Target, S-adenosylmethionine decarboxylase from Actinomycetes: MTTPETDVEREIRAMVADATRLDPEYLAGLPADTELFGPQIALTSLAGVALLAAVKKRYDVDVADLDIGLDSLESIGTLARFVTRVIHPDAP

Starting antibody Fv, numbered sequentially along each chain: VH: QVQLVQSGAEVKKPGASVKVSCKASGYNLTLSAIHWVRQAPGQGLEWMGRIILDNGDTKYAPRLQDRVTMTRDTSTSTVYMELSSLRSEDTAVYYCARLIIRGPDYWGQGTTVTVSS VL: DVVMTQSPLSLPVTLGQPASISCKSSQSLPEFLQKLGLNWFQQRPGQSPRRLIYEVSKRDSGVPDRFSGSGSGTDFTLKISRVEAEDVGVYYCMQALILSVTFGQGTRLEIK

Every structure and binding outcome here is computed rather than measured.

Would VH p.Leu31Ile, p.Arg50Asn and p.Arg102Met together count as affinity maturation? VH Leu31 rests against target Leu70, Phe82, Arg85 and Val86, VH Arg50 hydrogen-bonds to the target's Gly69 backbone, and VH Arg102 forms salt bridges with target Asp62 and Asp65.

Prediction: No, they erode affinity severely, and the starting design remains the reference. The variant has no reliable placement on the target. Removing positive charges beside an acidic loop may be responsible, though the replacements cannot be judged separately.

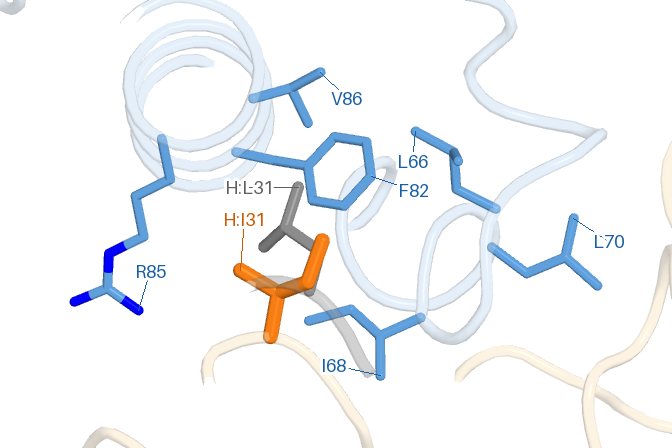
VH p.Leu31Ile is shown with the old side chain gray, the new one orange, and target residues including Leu70 and Phe82 blue. Dashes in these pictures mark polar contacts in a single prediction; the text follows the consensus of the predictions, so the two can differ.

Does VH p.Arg102Thr with VL p.Leu36Ile and p.Leu99Phe compromise binding relative to the reference? VH Arg102 pairs with target Asp62 and Asp65, VL Leu36 grazes target Leu52, Ala64 and Leu73, and VL Leu99 just reaches target Asp71.

Prediction: Yes, it compromises binding. The arrangement of the complex is uncertain, but losing the arginine's salt bridges is a plausible cost.

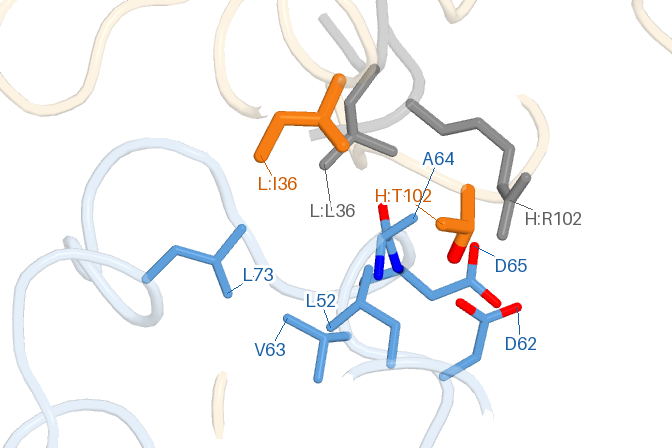
VH p.Arg102Thr and VL p.Leu36Ile are overlaid on the reference pose near target Leu52, Asp62 and Asp65.

VH p.Leu31Thr: good idea or bad idea for binding? This CDR-H1 leucine lies against target Leu70, Phe82, Arg85 and Val86.

Prediction: Good idea, affinity rises, and this becomes the reference. Threonine retains only the packing against target Phe82. VH Arg50 trades its hydrogen bond for a salt bridge with target Asp71, while VL Leu36 and Met94 meet target Leu70 and Ile68, respectively. The smaller side chain may let the antibody settle differently.

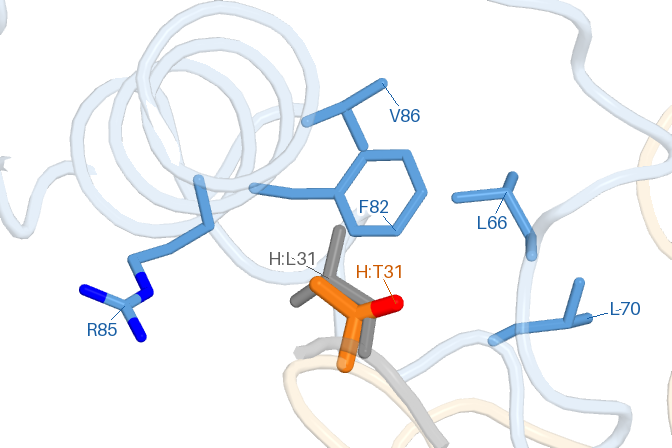
VH p.Leu31Thr appears with target Leu70, Phe82, Arg85 and Val86.

Is VL p.Leu33Lys likely to harm binding? The leucine, in CDR-L1, leans on target Phe37.

Prediction: Yes, likely very harmful. No dependable bound structure emerges. A charged lysine is probably a poor substitute for leucine against this hydrophobic patch.

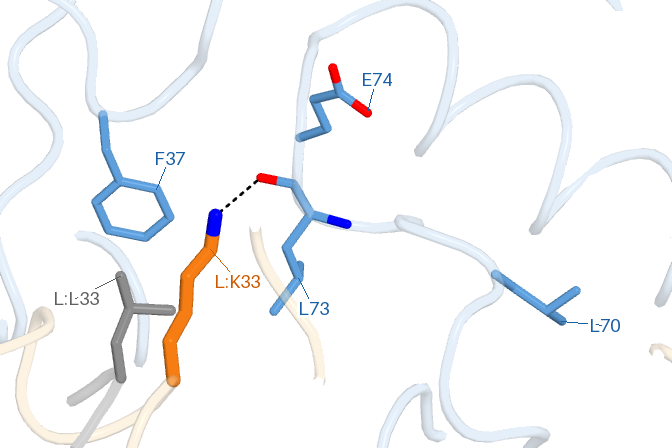
VL p.Leu33Lys is drawn with target Phe37, Leu70 and Leu73.

Would you say VH p.Lys59Asn pushes affinity up or down? This CDR-H2 lysine forms salt bridges with target Asp71 and Glu74.

Prediction: Neither direction, it seems, so lysine stays. Asparagine makes no lasting contact, while VH Arg50 adds packing against target Asp71. The lysine's bridges may contribute little, as often happens when water competes for charged groups.

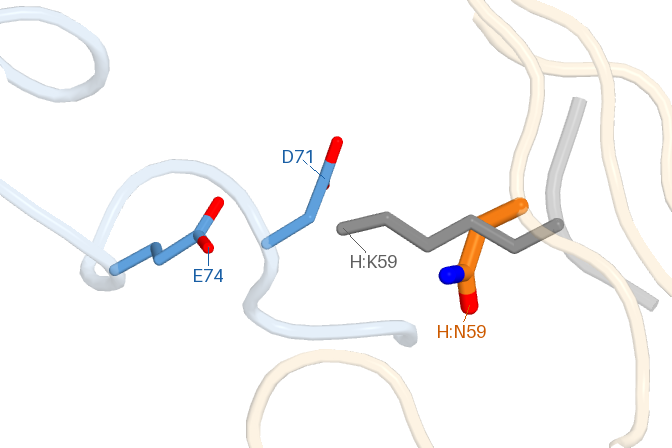
VH p.Lys59Asn is shown beside target Asp71 and Glu74.

Does VL p.Leu99Asn make the association less stable? The CDR-L3 leucine only brushes target Gly69, Asp71 and Glu74.

Prediction: No, association becomes more stable, and the replacement is carried forward. Asparagine hydrogen-bonds to target Glu74 and, through its backbone, to target Asp71, although VH Thr31 loses its packing against target Phe82. A polar amide probably suits these acidic neighbours better than leucine does.

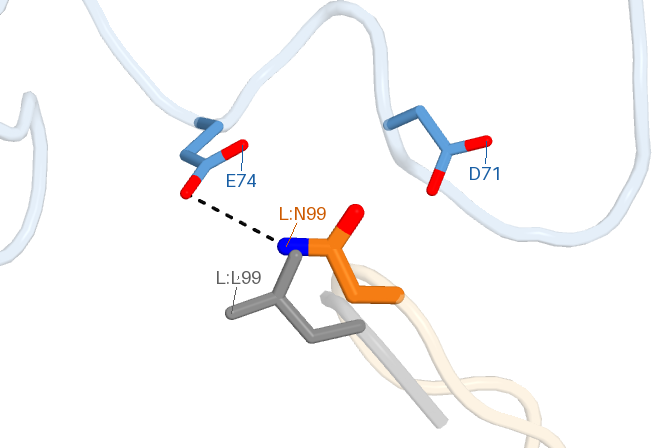
VL p.Leu99Asn appears with target Asp71 and Glu74.

Would VH p.Leu99Phe, p.Ile100Leu and p.Ile101Ser be an affinity-maturing combination? In CDR-H3, Leu99 packs against target Ile68 and shares a backbone hydrogen bond with it. VH Ile100 touches target Leu66, and VH Ile101 contacts target Ala64 and Leu70 while bonding to the target's Leu66 backbone.

Prediction: Yes, it matures affinity, and all three join the reference. VH Phe99 has no persistent contact, VH Leu100 skims target Asp67, and VH Ser101 sits against that aspartate. Several hydrogen bonds disappear, but VH Ile52 gains packing with target Ile68, and VH Arg102 with target Asp65. The loop may fit the acidic surface better, though this variant alone credits no single replacement.

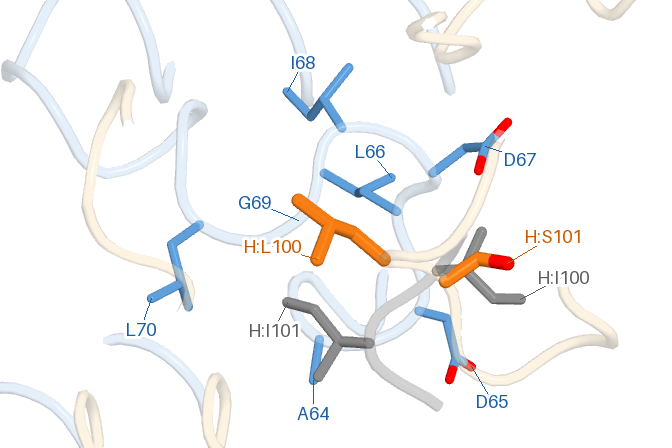
VH p.Ile101Ser and p.Ile100Leu are shown along target Ala64 to Leu70.

Does VH p.Asp54Lys with VL p.Phe32Asp and p.Ala96Phe compromise binding? VH Asp54 pairs with target Arg85, VL Phe32 nestles among target Phe37, Ser45, Gly48, Val49, Leu52 and Leu73, and VL Ala96 grazes target Leu70.

Prediction: Yes, severely. The antibody shifts, VH Lys54 finds no stable partner, and VL Asp32 and Phe96 scarcely reach target Val49 and Asp71, respectively. Replacing a well-packed ring with a charge and facing an arginine with lysine could both contribute.

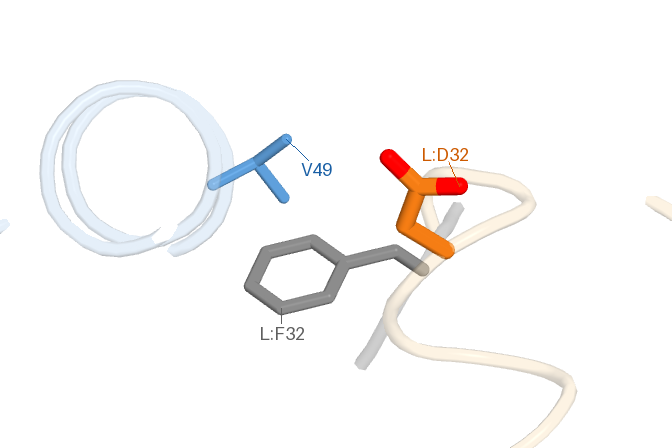
VL p.Phe32Asp is drawn near target Val49, with the reference overlaid on the new pose.

VH p.Asn55Glu and p.Ser101Val with VL p.Glu31Ala: good idea or bad? VH Asn55 has no regular partner, VH Ser101 touches target Asp67, and the VL Glu31 backbone hydrogen-bonds to target Ser45.

Prediction: Bad idea; binding drops. VH Glu55 gains salt bridges with target Arg81 and Arg85, and VL Ala31 keeps the backbone bond. However, VH Val101 contacts target Ala64 instead of Asp67, and VH Arg102 loses packing with target Asp65. Disturbing CDR-H3 may outweigh the new bridges.

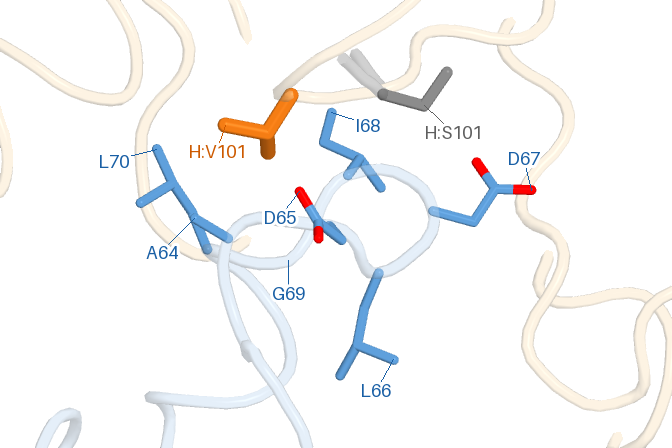
VH p.Ser101Val appears alongside target Ala64 to Leu70.

Are VH p.Asn28Asp, p.Thr31Phe and p.Ile52Tyr likely to be harmful? VH Asn28 makes no sustained contact, VH Thr31 brushes target Asp67, Ile68 and Val86, and VH Ile52 rests on target Ile68.

Prediction: No, likely neutral, and the reference stands. Both rings meet target Ile68, VH Phe31 also reaches target Arg85, and VH Tyr52 hydrogen-bonds to target Asp71 and the Ile68 backbone. VH Asp28 stays unengaged. The gains may be offset by lost salt bridges, from VH Arg50 to target Asp71 and from VH Arg102 to target Asp62.

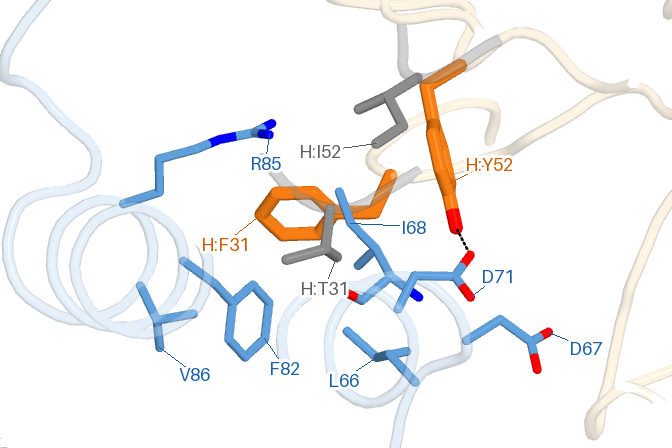
VH p.Thr31Phe and p.Ile52Tyr are shown with target Ile68, Asp71 and Arg85.

In your opinion, does VH p.Ser101Ile push affinity up or down? It restores the starting residue where serine now touches target Asp67.

Prediction: Down, a long way. Isoleucine contacts target Ala64. VH Arg102 regains a backbone bond to that alanine but loses packing with target Asp65, and CDR-L3 loses contacts with target Leu70 and Asp71. This isolates the value of serine in the current loop and, like the valine variant, suggests that a branched hydrophobic side chain fits poorly here.

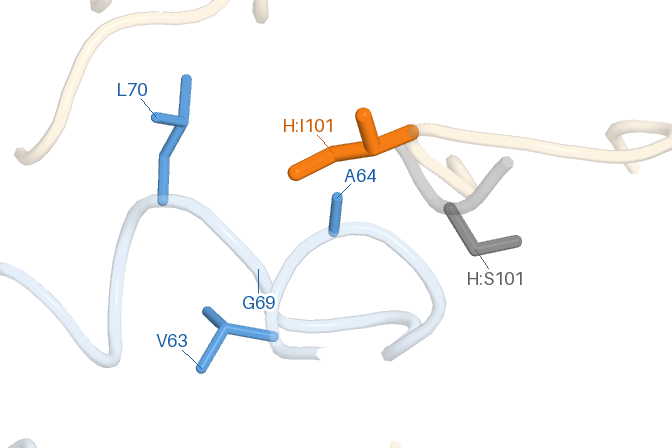
VH p.Ser101Ile is drawn near target Ala64 and Leu70, with the reference overlaid on the new pose.

Does VH p.Arg102Gln with VL p.Leu36Phe and p.Leu97Lys destabilize the association? VH Arg102 bridges target Asp62 and Asp65, both it and VL Leu36 touch target Ala64, and VL Leu97 skims target Leu70 and Asp71.

Prediction: Yes, association becomes much less stable. VH Gln102 only grazes target Ala64 and Asp65, VL Phe36 contacts target Ala64 and Leu70, and VL Lys97 has no consistent partner. Neutral glutamine cannot form the salt bridges, making it a likely but unproven cause.

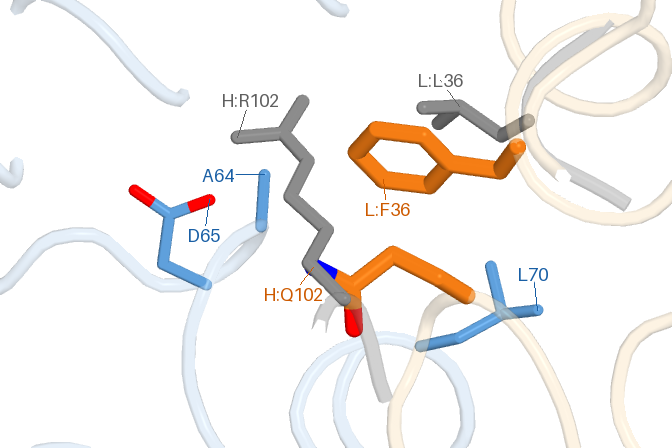
VH p.Arg102Gln and VL p.Leu36Phe appear near target Ala64, Asp65 and Leu70, with the reference overlaid on the new pose.

Would VH p.Leu100Thr be considered affinity-maturing? This CDR-H3 leucine makes only glancing contact with target Asp67.

Prediction: No, it erodes affinity. Threonine packs against target Asp65 and Leu66, and VH Ser101 gains contacts, while VL Phe32 loses target Leu73. The contacts do not readily explain the decline.

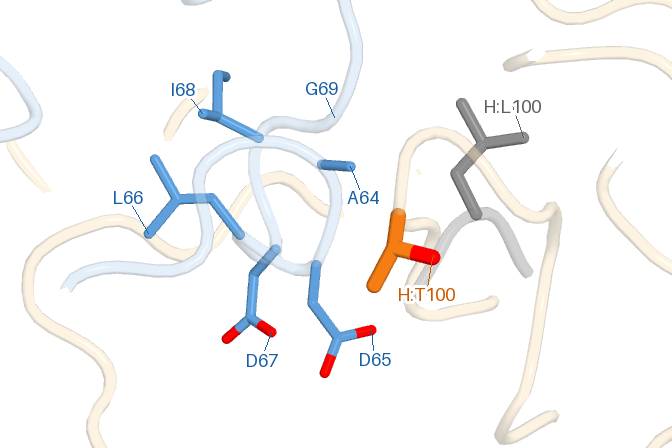
VH p.Leu100Thr is shown along target Ala64 to Gly69.

Does VL p.Leu36Gly compromise binding relative to the reference? The CDR-L1 leucine sits against target Ala64.

Prediction: Yes, greatly. The antibody cannot be placed with confidence. Glycine removes the side chain and adds flexibility, which may loosen the loop that also carries VL Phe32 and Leu33.

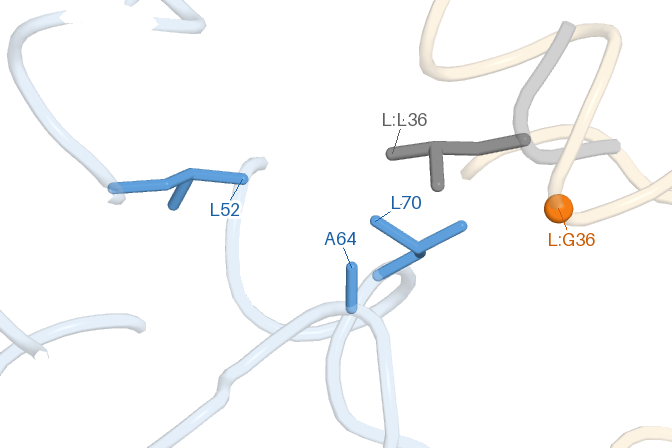
VL p.Leu36Gly is drawn with target Leu52, Ala64 and Leu70.

VH p.Ser32Tyr and p.Arg98Asn with VL p.Glu31Tyr: good or bad for binding? VH Ser32 brushes target Asp67 and Ile68, VH Arg98 forms a salt bridge with target Asp67, and the VL Glu31 backbone bonds to target Ser45.

Prediction: Bad; binding drops sharply. VH Tyr32 holds no contact, VH Asn98 hardly reaches target Asp67, and VL Tyr31 keeps the backbone bond. VH His35 gains a hydrogen bond to target Asp67, but VL contacts with target Leu70, Asp71 and Leu73 are lost. The missing salt bridge is a plausible contributor.

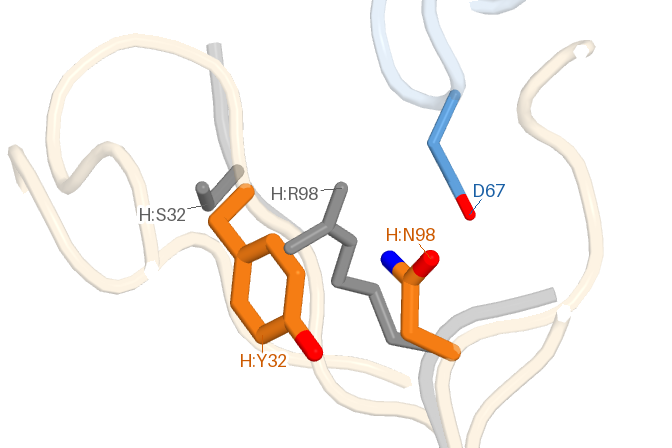
VH p.Ser32Tyr and p.Arg98Asn appear beside target Asp67.

Which design comes out best overall?

It carries VH p.Leu31Thr, p.Leu99Phe, p.Ile100Leu and p.Ile101Ser with VL p.Leu99Asn. It is predicted to bind far better than the start, with moderate confidence in the modelled interface.

Its sequence: VH: QVQLVQSGAEVKKPGASVKVSCKASGYNLTTSAIHWVRQAPGQGLEWMGRIILDNGDTKYAPRLQDRVTMTRDTSTSTVYMELSSLRSEDTAVYYCARFLSRGPDYWGQGTTVTVSS VL: DVVMTQSPLSLPVTLGQPASISCKSSQSLPEFLQKLGLNWFQQRPGQSPRRLIYEVSKRDSGVPDRFSGSGSGTDFTLKISRVEAEDVGVYYCMQALINSVTFGQGTRLEIK

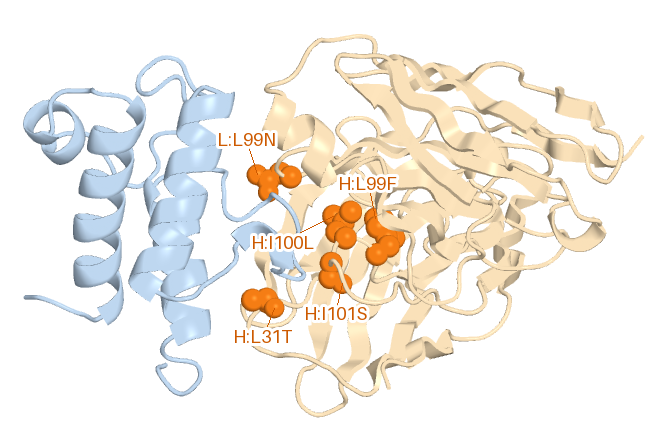
The final complex shows the target in pale blue, the antibody in pale orange and the replaced side chains as orange spheres.

What does this target want from a binder?

The predictions favor hydrophobic side chains over the surface around target Phe37, Leu52, Ala64 and Leu73: an aromatic VL Phe32, supported by VL Leu33, Leu36 and Ile98. Elsewhere they favor complementary charges, with VH Arg102 facing target Asp62 and Asp65, VH Arg98 facing target Asp67, VH Arg50 facing target Asp71, and VH Asp54 facing target Arg85. The case for these charges and VL Phe32 rests on contacts and combined replacements, and that for VL Ile98 on contacts alone.

Single replacements support compact polar residues at VH Thr31, VH Ser101 and VL Asn99, and leucine over threonine at VH position 100. The predictions disfavor placing charge against the hydrophobic patch, glycine at VL position 36, branched hydrophobic residues at VH position 101 in this loop, and removing the CDR-H3 arginines. Extra contacts alone do not reliably improve predicted binding.